The target is the Pathogenicity locus protein from Mucilaginibacter.

Target sequence: MKKAINLELTAAEKLLLKSKKILIKDLPRYAIDELIAILNPASMRAKTLNALFEFQSVPSIGVKFAHDLMLLGYYNLAALKDKSGPELLDKYEQKTGAWTDPCVEDQFWLVVHYVNNPHSAKQWWHFTPDRKLFREKHGYPPTRPVKAWHLNYTGRAASSR

Starting minibinder: MSRLKRLLVLLIKKNPEALPEFAHYYDTALEEDGKVSLATLERAILGFYNRHPDLFDEIEAEE

Predicted structure:
Amino acid sequence: MKKAINLELTAAEKLLLKSKKILIKDLPRYAIDELIAILNPASMRAKTLNALFEFQSVPSIGVKFAHDLMLLGYYNLAALKDKSGPELLDKYEQKTGAWTDPCVEDQFWLVVHYVNNPHSAKQWWHFTPDRKLFREKHGYPPTRPVKAWHLNYTGRAASSR
Amino acid sequence: MSRLKRLLVLLIKKNPEALPEFAHYYDTALEEDGKVSLATLERAILGFYNRHPDLFDEIEAEE
């Protein structure tokens, strides 16, 4: 598999795989359903593993964005079928309390596209023109948070301590 | 400034395959600011590392 998928396996999960003589390097040979069956995790952990696998299978989508989708309550691609990039970005900003880097919206546009076009090789930045046109024409909801995302990162270095 | 320079050097030296993706964060920051500035570049770098938090944490640990 060319693209690395980060399943964020726990120490216990790694030990379980080792006890079954399954090497970490061989994980890409398994379907996610097979790995979940082998790990036999609790229901919520199984959903998380599936989400990590499915979302990171989308071109240009990494582990951080997979967690963004889980923050919104989505754990599989099919759940996004009737959604839109702008809708998802607006929900995300309400959850985080800050307006976010527009490149994040492009990633929401991509995953919705991918659900409906599962062989697409498009990357998130291919949706930048569509997102810009949409936002220039329709704007953002009046409830959009006033706080900027980049203030969170400035505060992250300071506020976490 | 020193931190911004270190992040750029790390991107170029250790993660050069990410440069095309970084360019899109830069273009976005430039469009928001309407000008080229150090603040524009800083926001592009923060945008990139926001999506790569483990690399960001490693850089903080090195300081």

Every structure and every effect on binding described here comes from computed models of the complex, not from measurement.

We begin with p.Arg43Asp, and the calculation rates it about level with the starting design, our reference. Arg43, on the binder's third helix, lies against the target's Trp149 and His150. Aspartate is much shorter and only grazes those rings, while the binder shifts and brings its Asp54 against target Val63. That new contact may offset the loss. We keep the arginine.

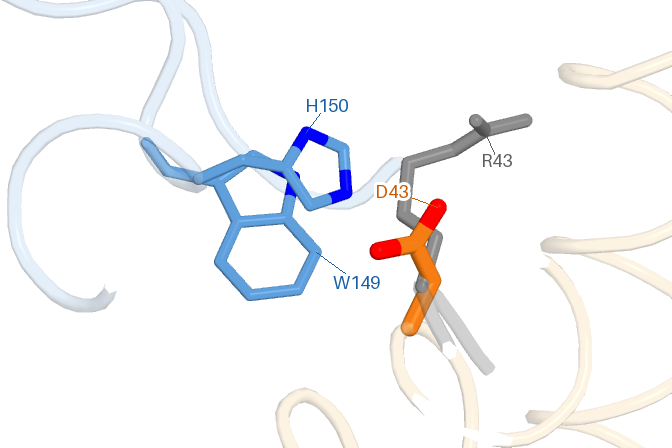
The change p.Arg43Asp, with the old side chain in gray, the new one in orange, and target Trp149 and His150 in blue. The close-ups each come from a single predicted structure, whose polar contacts are dashed; the text goes by what most predictions agree on, which may be fewer bonds.

The next mutant, p.Tyr25Lys, is disfavored by the calculation. In the reference, Tyr25 projects from the binder's second helix and nestles against target Asp101, Cys103 and Trp124. With lysine there, the binder cannot be placed reliably on the target. You might expect a positive charge to suit Asp101, but a thin, flexible chain probably cannot replace the broad surface of the ring. Tyrosine stays.

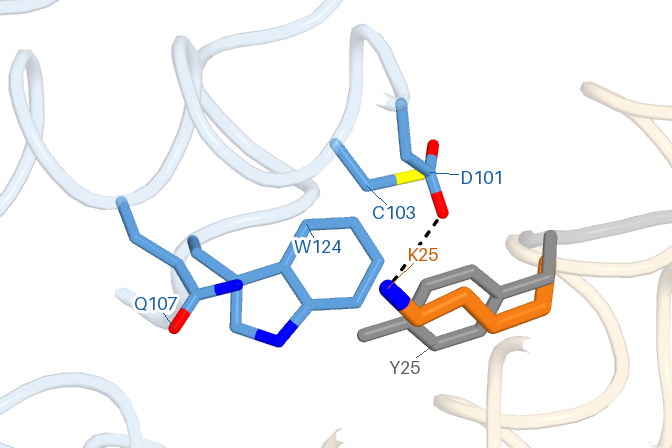
The change p.Tyr25Lys, shown with target Asp101, Cys103, Gln107 and Trp124.

Now take p.Phe56Asp, which is neither favored nor disfavored. Phe56, on the binder's third helix, only brushes target Arg156, and the aspartate has no lasting partner at all. The binder's placement shifts, but the ring seems to have been contributing little, and the reference is unchanged.

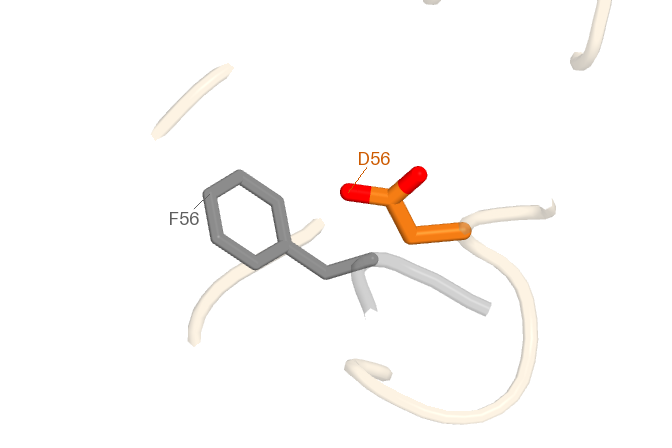
The change p.Phe56Asp, with the old binder laid onto the new pose and no target residue near enough to draw.

With p.Leu46Val, the calculation sees little difference. Leu46, also on the binder's third helix, rests against target Trp149 and Tyr153. The smaller valine keeps Tyr153 but gives up Trp149, and elsewhere binder Glu32 comes to lie on target Trp99. A smaller hydrophobic group is apparently tolerated, though it brings no advantage, so leucine remains.

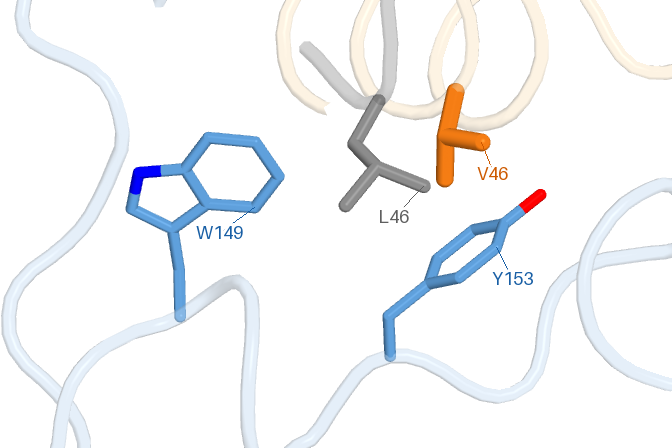
The change p.Leu46Val beside target Trp149 and Tyr153.

At the same position, p.Leu46Arg comes out about even with the reference. Leucine's packing against target Trp149 and Tyr153 gives way to a glancing contact with target Arg156, and binder His24 loses its hydrogen bond to target Trp125. The contacts do not explain why these losses cost so little. The change is not carried forward.

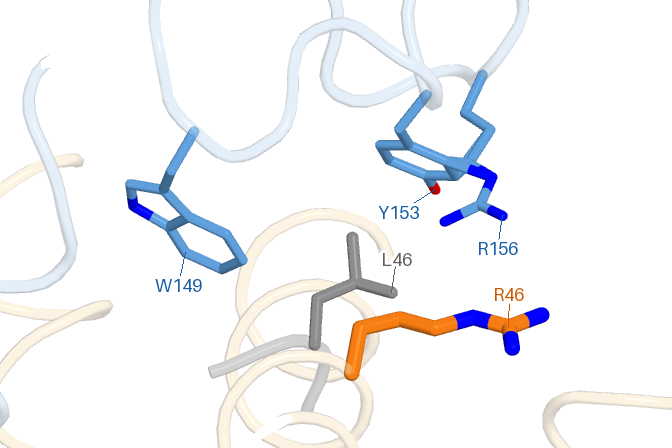
The change p.Leu46Arg with target Trp149, Tyr153 and Arg156.

The mutant p.Arg51Glu reverses a charge on the third helix, and the calculation shows no clear preference. Binder Arg51 lies against target Phe65 and Val104 and forms a salt bridge with target Asp68, but it also sits near the positive charge of target Lys64. In a shifted pose, glutamate makes the opposite bargain, pairing with Lys64 while approaching the negative Asp68. Either charge meets both attraction and repulsion here, which may be why they come out alike. We stay with arginine.

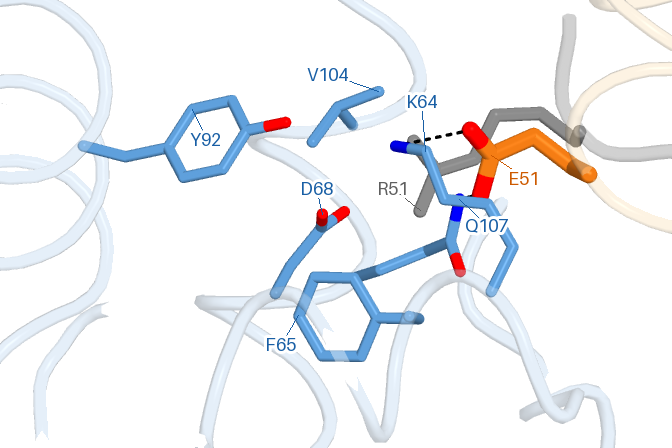
The change p.Arg51Glu among target Lys64, Phe65, Asp68, Tyr92, Val104 and Gln107.

Back on the second helix, p.Glu31Asp is favored by the calculation and becomes the reference. Binder Glu31 forms a salt bridge with target Lys132, and Asp31 forms the same bridge with a side chain one methylene shorter. A shorter chain has less freedom to lose on pairing, which might help in this particular background, but the contacts themselves show no difference that accounts for the gain.

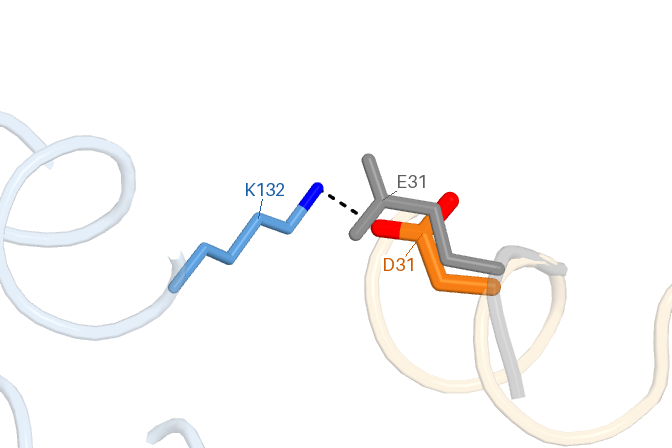
The change p.Glu31Asp opposite target Lys132.

Next comes p.Pro53Arg, which the calculation favors. Binder Pro53 touches target Lys64 in the starting design, but in the current reference it has no stable contact, and neither does the arginine. The interface therefore offers no direct explanation. Proline lacks the backbone amide hydrogen used in helical hydrogen bonding, so replacing it may suit the third helix. The reference now carries both Asp31 and Arg53.

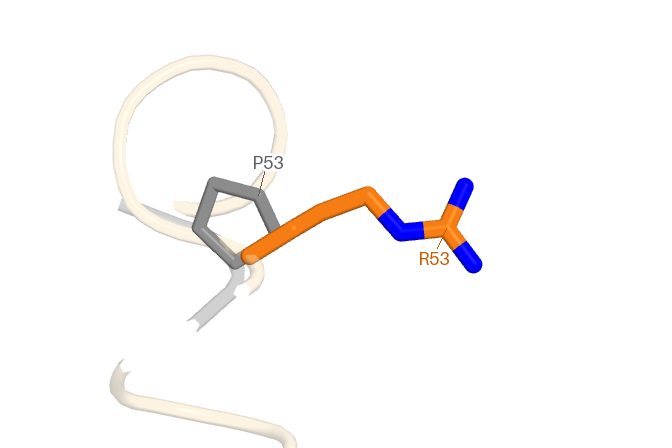
The change p.Pro53Arg, with no target residue close enough to show.

The mutant p.Asp31Glu restores the original glutamate, and the result is essentially a tie. Both acids form the salt bridge to target Lys132. Elsewhere, binder Tyr25 gains packing against target Asp101, while binder His24 loses its hydrogen bond to target Trp125 and binder Glu32 leaves target Pro102. So aspartate's earlier advantage does not reappear once Arg53 is present, and we should be wary of any rule about length here. Asp31 is retained.

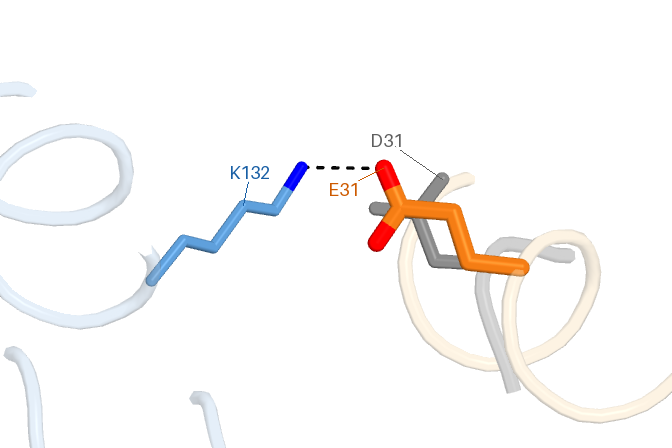
The change p.Asp31Glu, drawn with target Lys132.

Turning to p.Ala18Gly, we find it strongly disfavored. Ala18, in the binder's second helix, makes only a faint contact with target Met1. Glycine makes no consistent contact, and the binder moves on the target. So small a lost contact hardly explains so large an effect. A likelier cause is that glycine, with its flexible backbone, unsettles the helix that presents binder Glu21, His24 and Tyr25. We keep alanine.

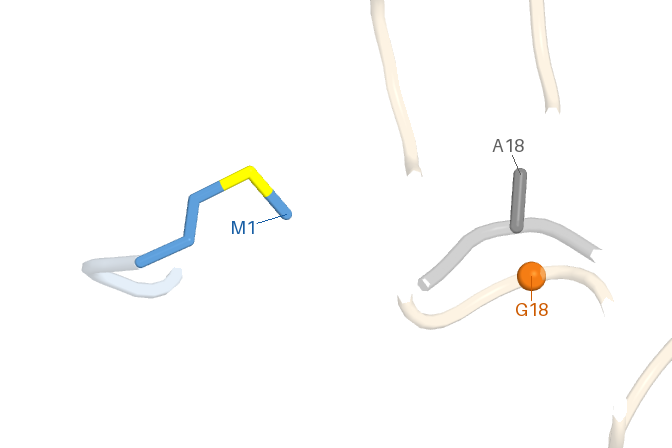
The change p.Ala18Gly near target Met1.

Two residues along, p.Pro20Glu is favored over the reference. Binder Pro20 has no regular partner on the target, whereas Glu20 lies against target Trp125, a ring that binder Glu21 and His24 also use. Glutamate's methylene groups can rest on an aromatic surface while its charged tip stays in water. Removing proline may also steady the second helix, and this mutant cannot separate the two effects. Glu20 joins the reference.

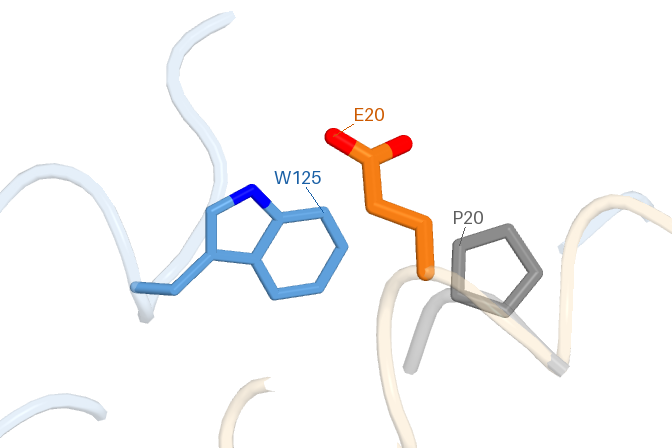
The change p.Pro20Glu alongside target Trp125.

Now consider p.Tyr25Trp, which the calculation disfavors by a wide margin. In this reference, binder Tyr25 fits against target Cys103 and Trp124 and hydrogen-bonds to target Gln107. Tryptophan leaves us with no trustworthy model of the complex. It is aromatic, but it is bulkier and lacks the hydroxyl. Together with the lysine result, this suggests a site that is particular about the size and shape of its ring, and perhaps about the polar tip. Tyr25 stays.

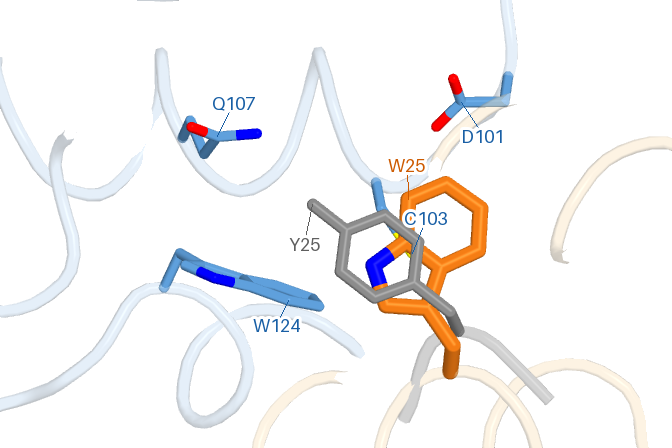
The change p.Tyr25Trp with target Asp101, Cys103, Gln107 and Trp124.

For p.Asp31Asn, the calculation is close to indifferent. Asparagine has nearly the shape of aspartate but no charge, and the binder's salt bridge to target Lys132 dwindles to a light touch. Since that costs little, the bridge is probably not a mainstay of the predicted binding. The reference keeps Asp31.

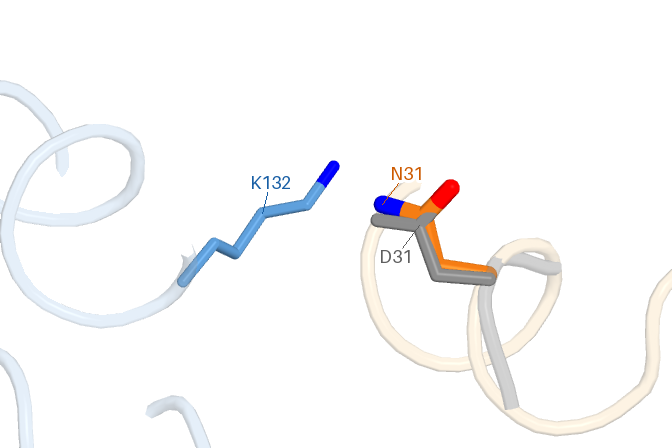
The change p.Asp31Asn facing target Lys132.

On the first helix, p.Leu4Val leaves the calculated result about where it is. Neither leucine nor valine at this binder position holds a persistent contact with the target. Trimming the side chain thus appears to give the interface nothing to gain or lose, and leucine is kept.

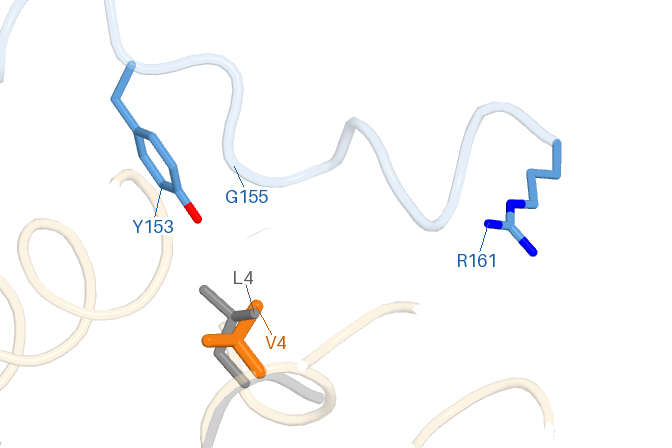
The change p.Leu4Val, shown with target Tyr153, Gly155 and Arg161.

The mutant p.Ala18Tyr is rated on a par with the reference. Binder Ala18 now has no firm target contact, and tyrosine finds none either. The pose shifts, with binder Tyr25 settling against target Asp101 and binder Asn50 losing both its packing and its hydrogen bond to target Tyr153. A large residue is accepted where glycine is not, which fits the idea that backbone stability matters more here than a precise fit. Alanine remains.

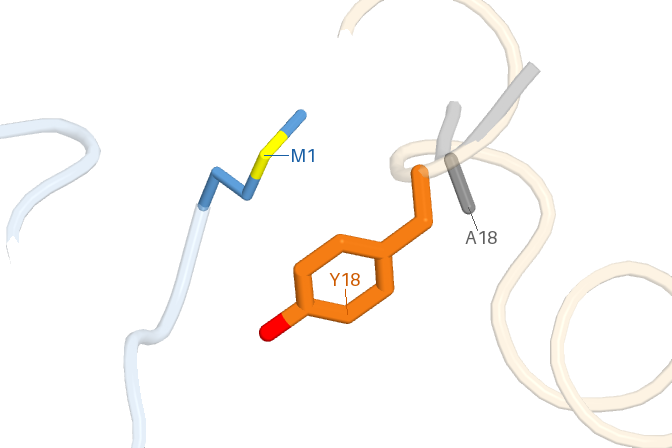
The change p.Ala18Tyr, drawn with target Met1.

With p.Asp33Val, we have a mutant that the calculation favors. Neither side chain at this position on the binder's second helix engages the target in a sustained way. The differences lie on its third helix, where Arg43 gains a hydrogen bond to target His150 and Asn50 loses its own to target Tyr153. The benefit is presumably indirect, perhaps from removing a charge next to binder Asp31 and Glu32, but the contacts do not settle it. Val33 enters the reference.

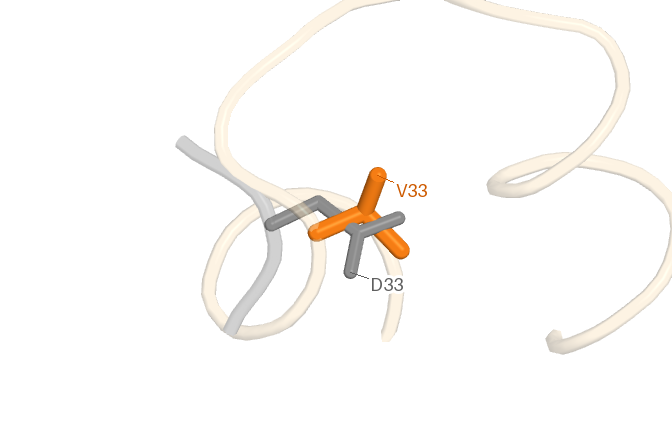
The change p.Asp33Val, with no target residue within drawing distance.

In this background we revisit p.Leu46Arg, and it is neither favored nor disfavored. Binder Leu46 now sits against target Trp149, His150 and Thr154, while arginine merely skims Trp149 and His150. As with the earlier changes at this position, packing is lost at little cost, so the leucine seems to play a secondary part. The reference stands.

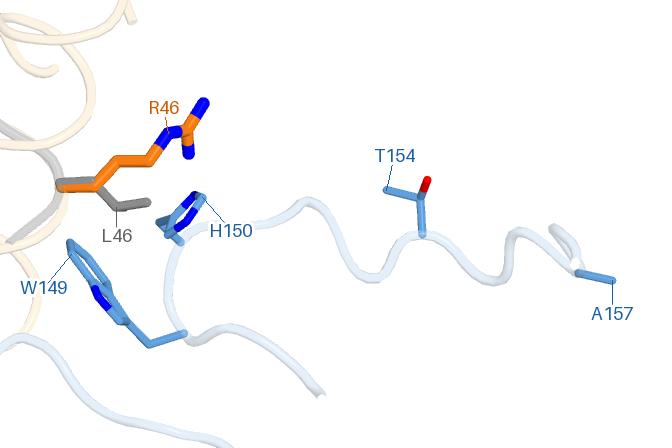
The change p.Leu46Arg with target Trp149, His150, Thr154 and Ala157.

The best design of the series combines p.Pro20Glu, p.Glu31Asp, p.Asp33Val and p.Pro53Arg, and the calculation favors it greatly over the starting design. Its complex is predicted with confidence.

Final sequence: MSRLKRLLVLLIKKNPEALEEFAHYYDTALDEVGKVSLATLERAILGFYNRHRDLFDEIEAEE

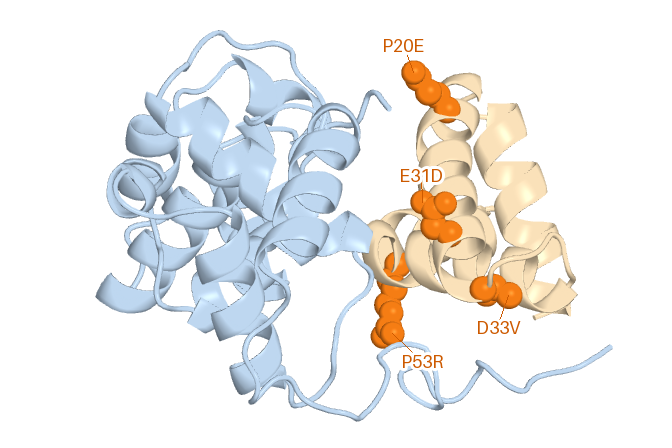
The whole final complex, with the target in pale blue, the binder in pale orange, and the side chains that differ from the start as orange spheres.

So what does this target want from a binder? The predictions favor a second helix that presents Tyr25 to target Cys103, Gln107 and Trp124. Around that tyrosine, binder Glu20, Glu21 and His24 cover the surface formed by target Trp124 and Trp125, using side chains long enough to pack and, for Glu21 and His24, polar enough to hydrogen-bond. Binder Thr28 and Glu32 rest against target Pro102. Of these supporting positions only 20 is varied, so the roles of the others are read from the models alone. Opposite target Lys132, aspartate is a reasonable choice at binder position 31, although glutamate and asparagine do about as well in later backgrounds.

The third helix looks more forgiving. Binder Arg43 and Leu46 meet target Trp149 and His150, and binder Arg51 lies by target Lys64, Phe65 and Asp68, yet positions 43 and 51 accept a reversed charge and position 46 accepts valine or arginine. Binder His52, Asp54 and Leu55, along with Glu17 on the second helix, reach the target's amino-terminal segment, though no mutant tests them.

The predictions argue against lysine or tryptophan at binder position 25 and glycine at 18, and they prefer glutamate at 20 and arginine at 53 to proline. They also prefer valine to aspartate at 33, away from any direct contact. Overall, they favor a well-fitted tyrosine, good coverage of the neighboring target tryptophans and, it appears, well-formed helices to hold those side chains in place.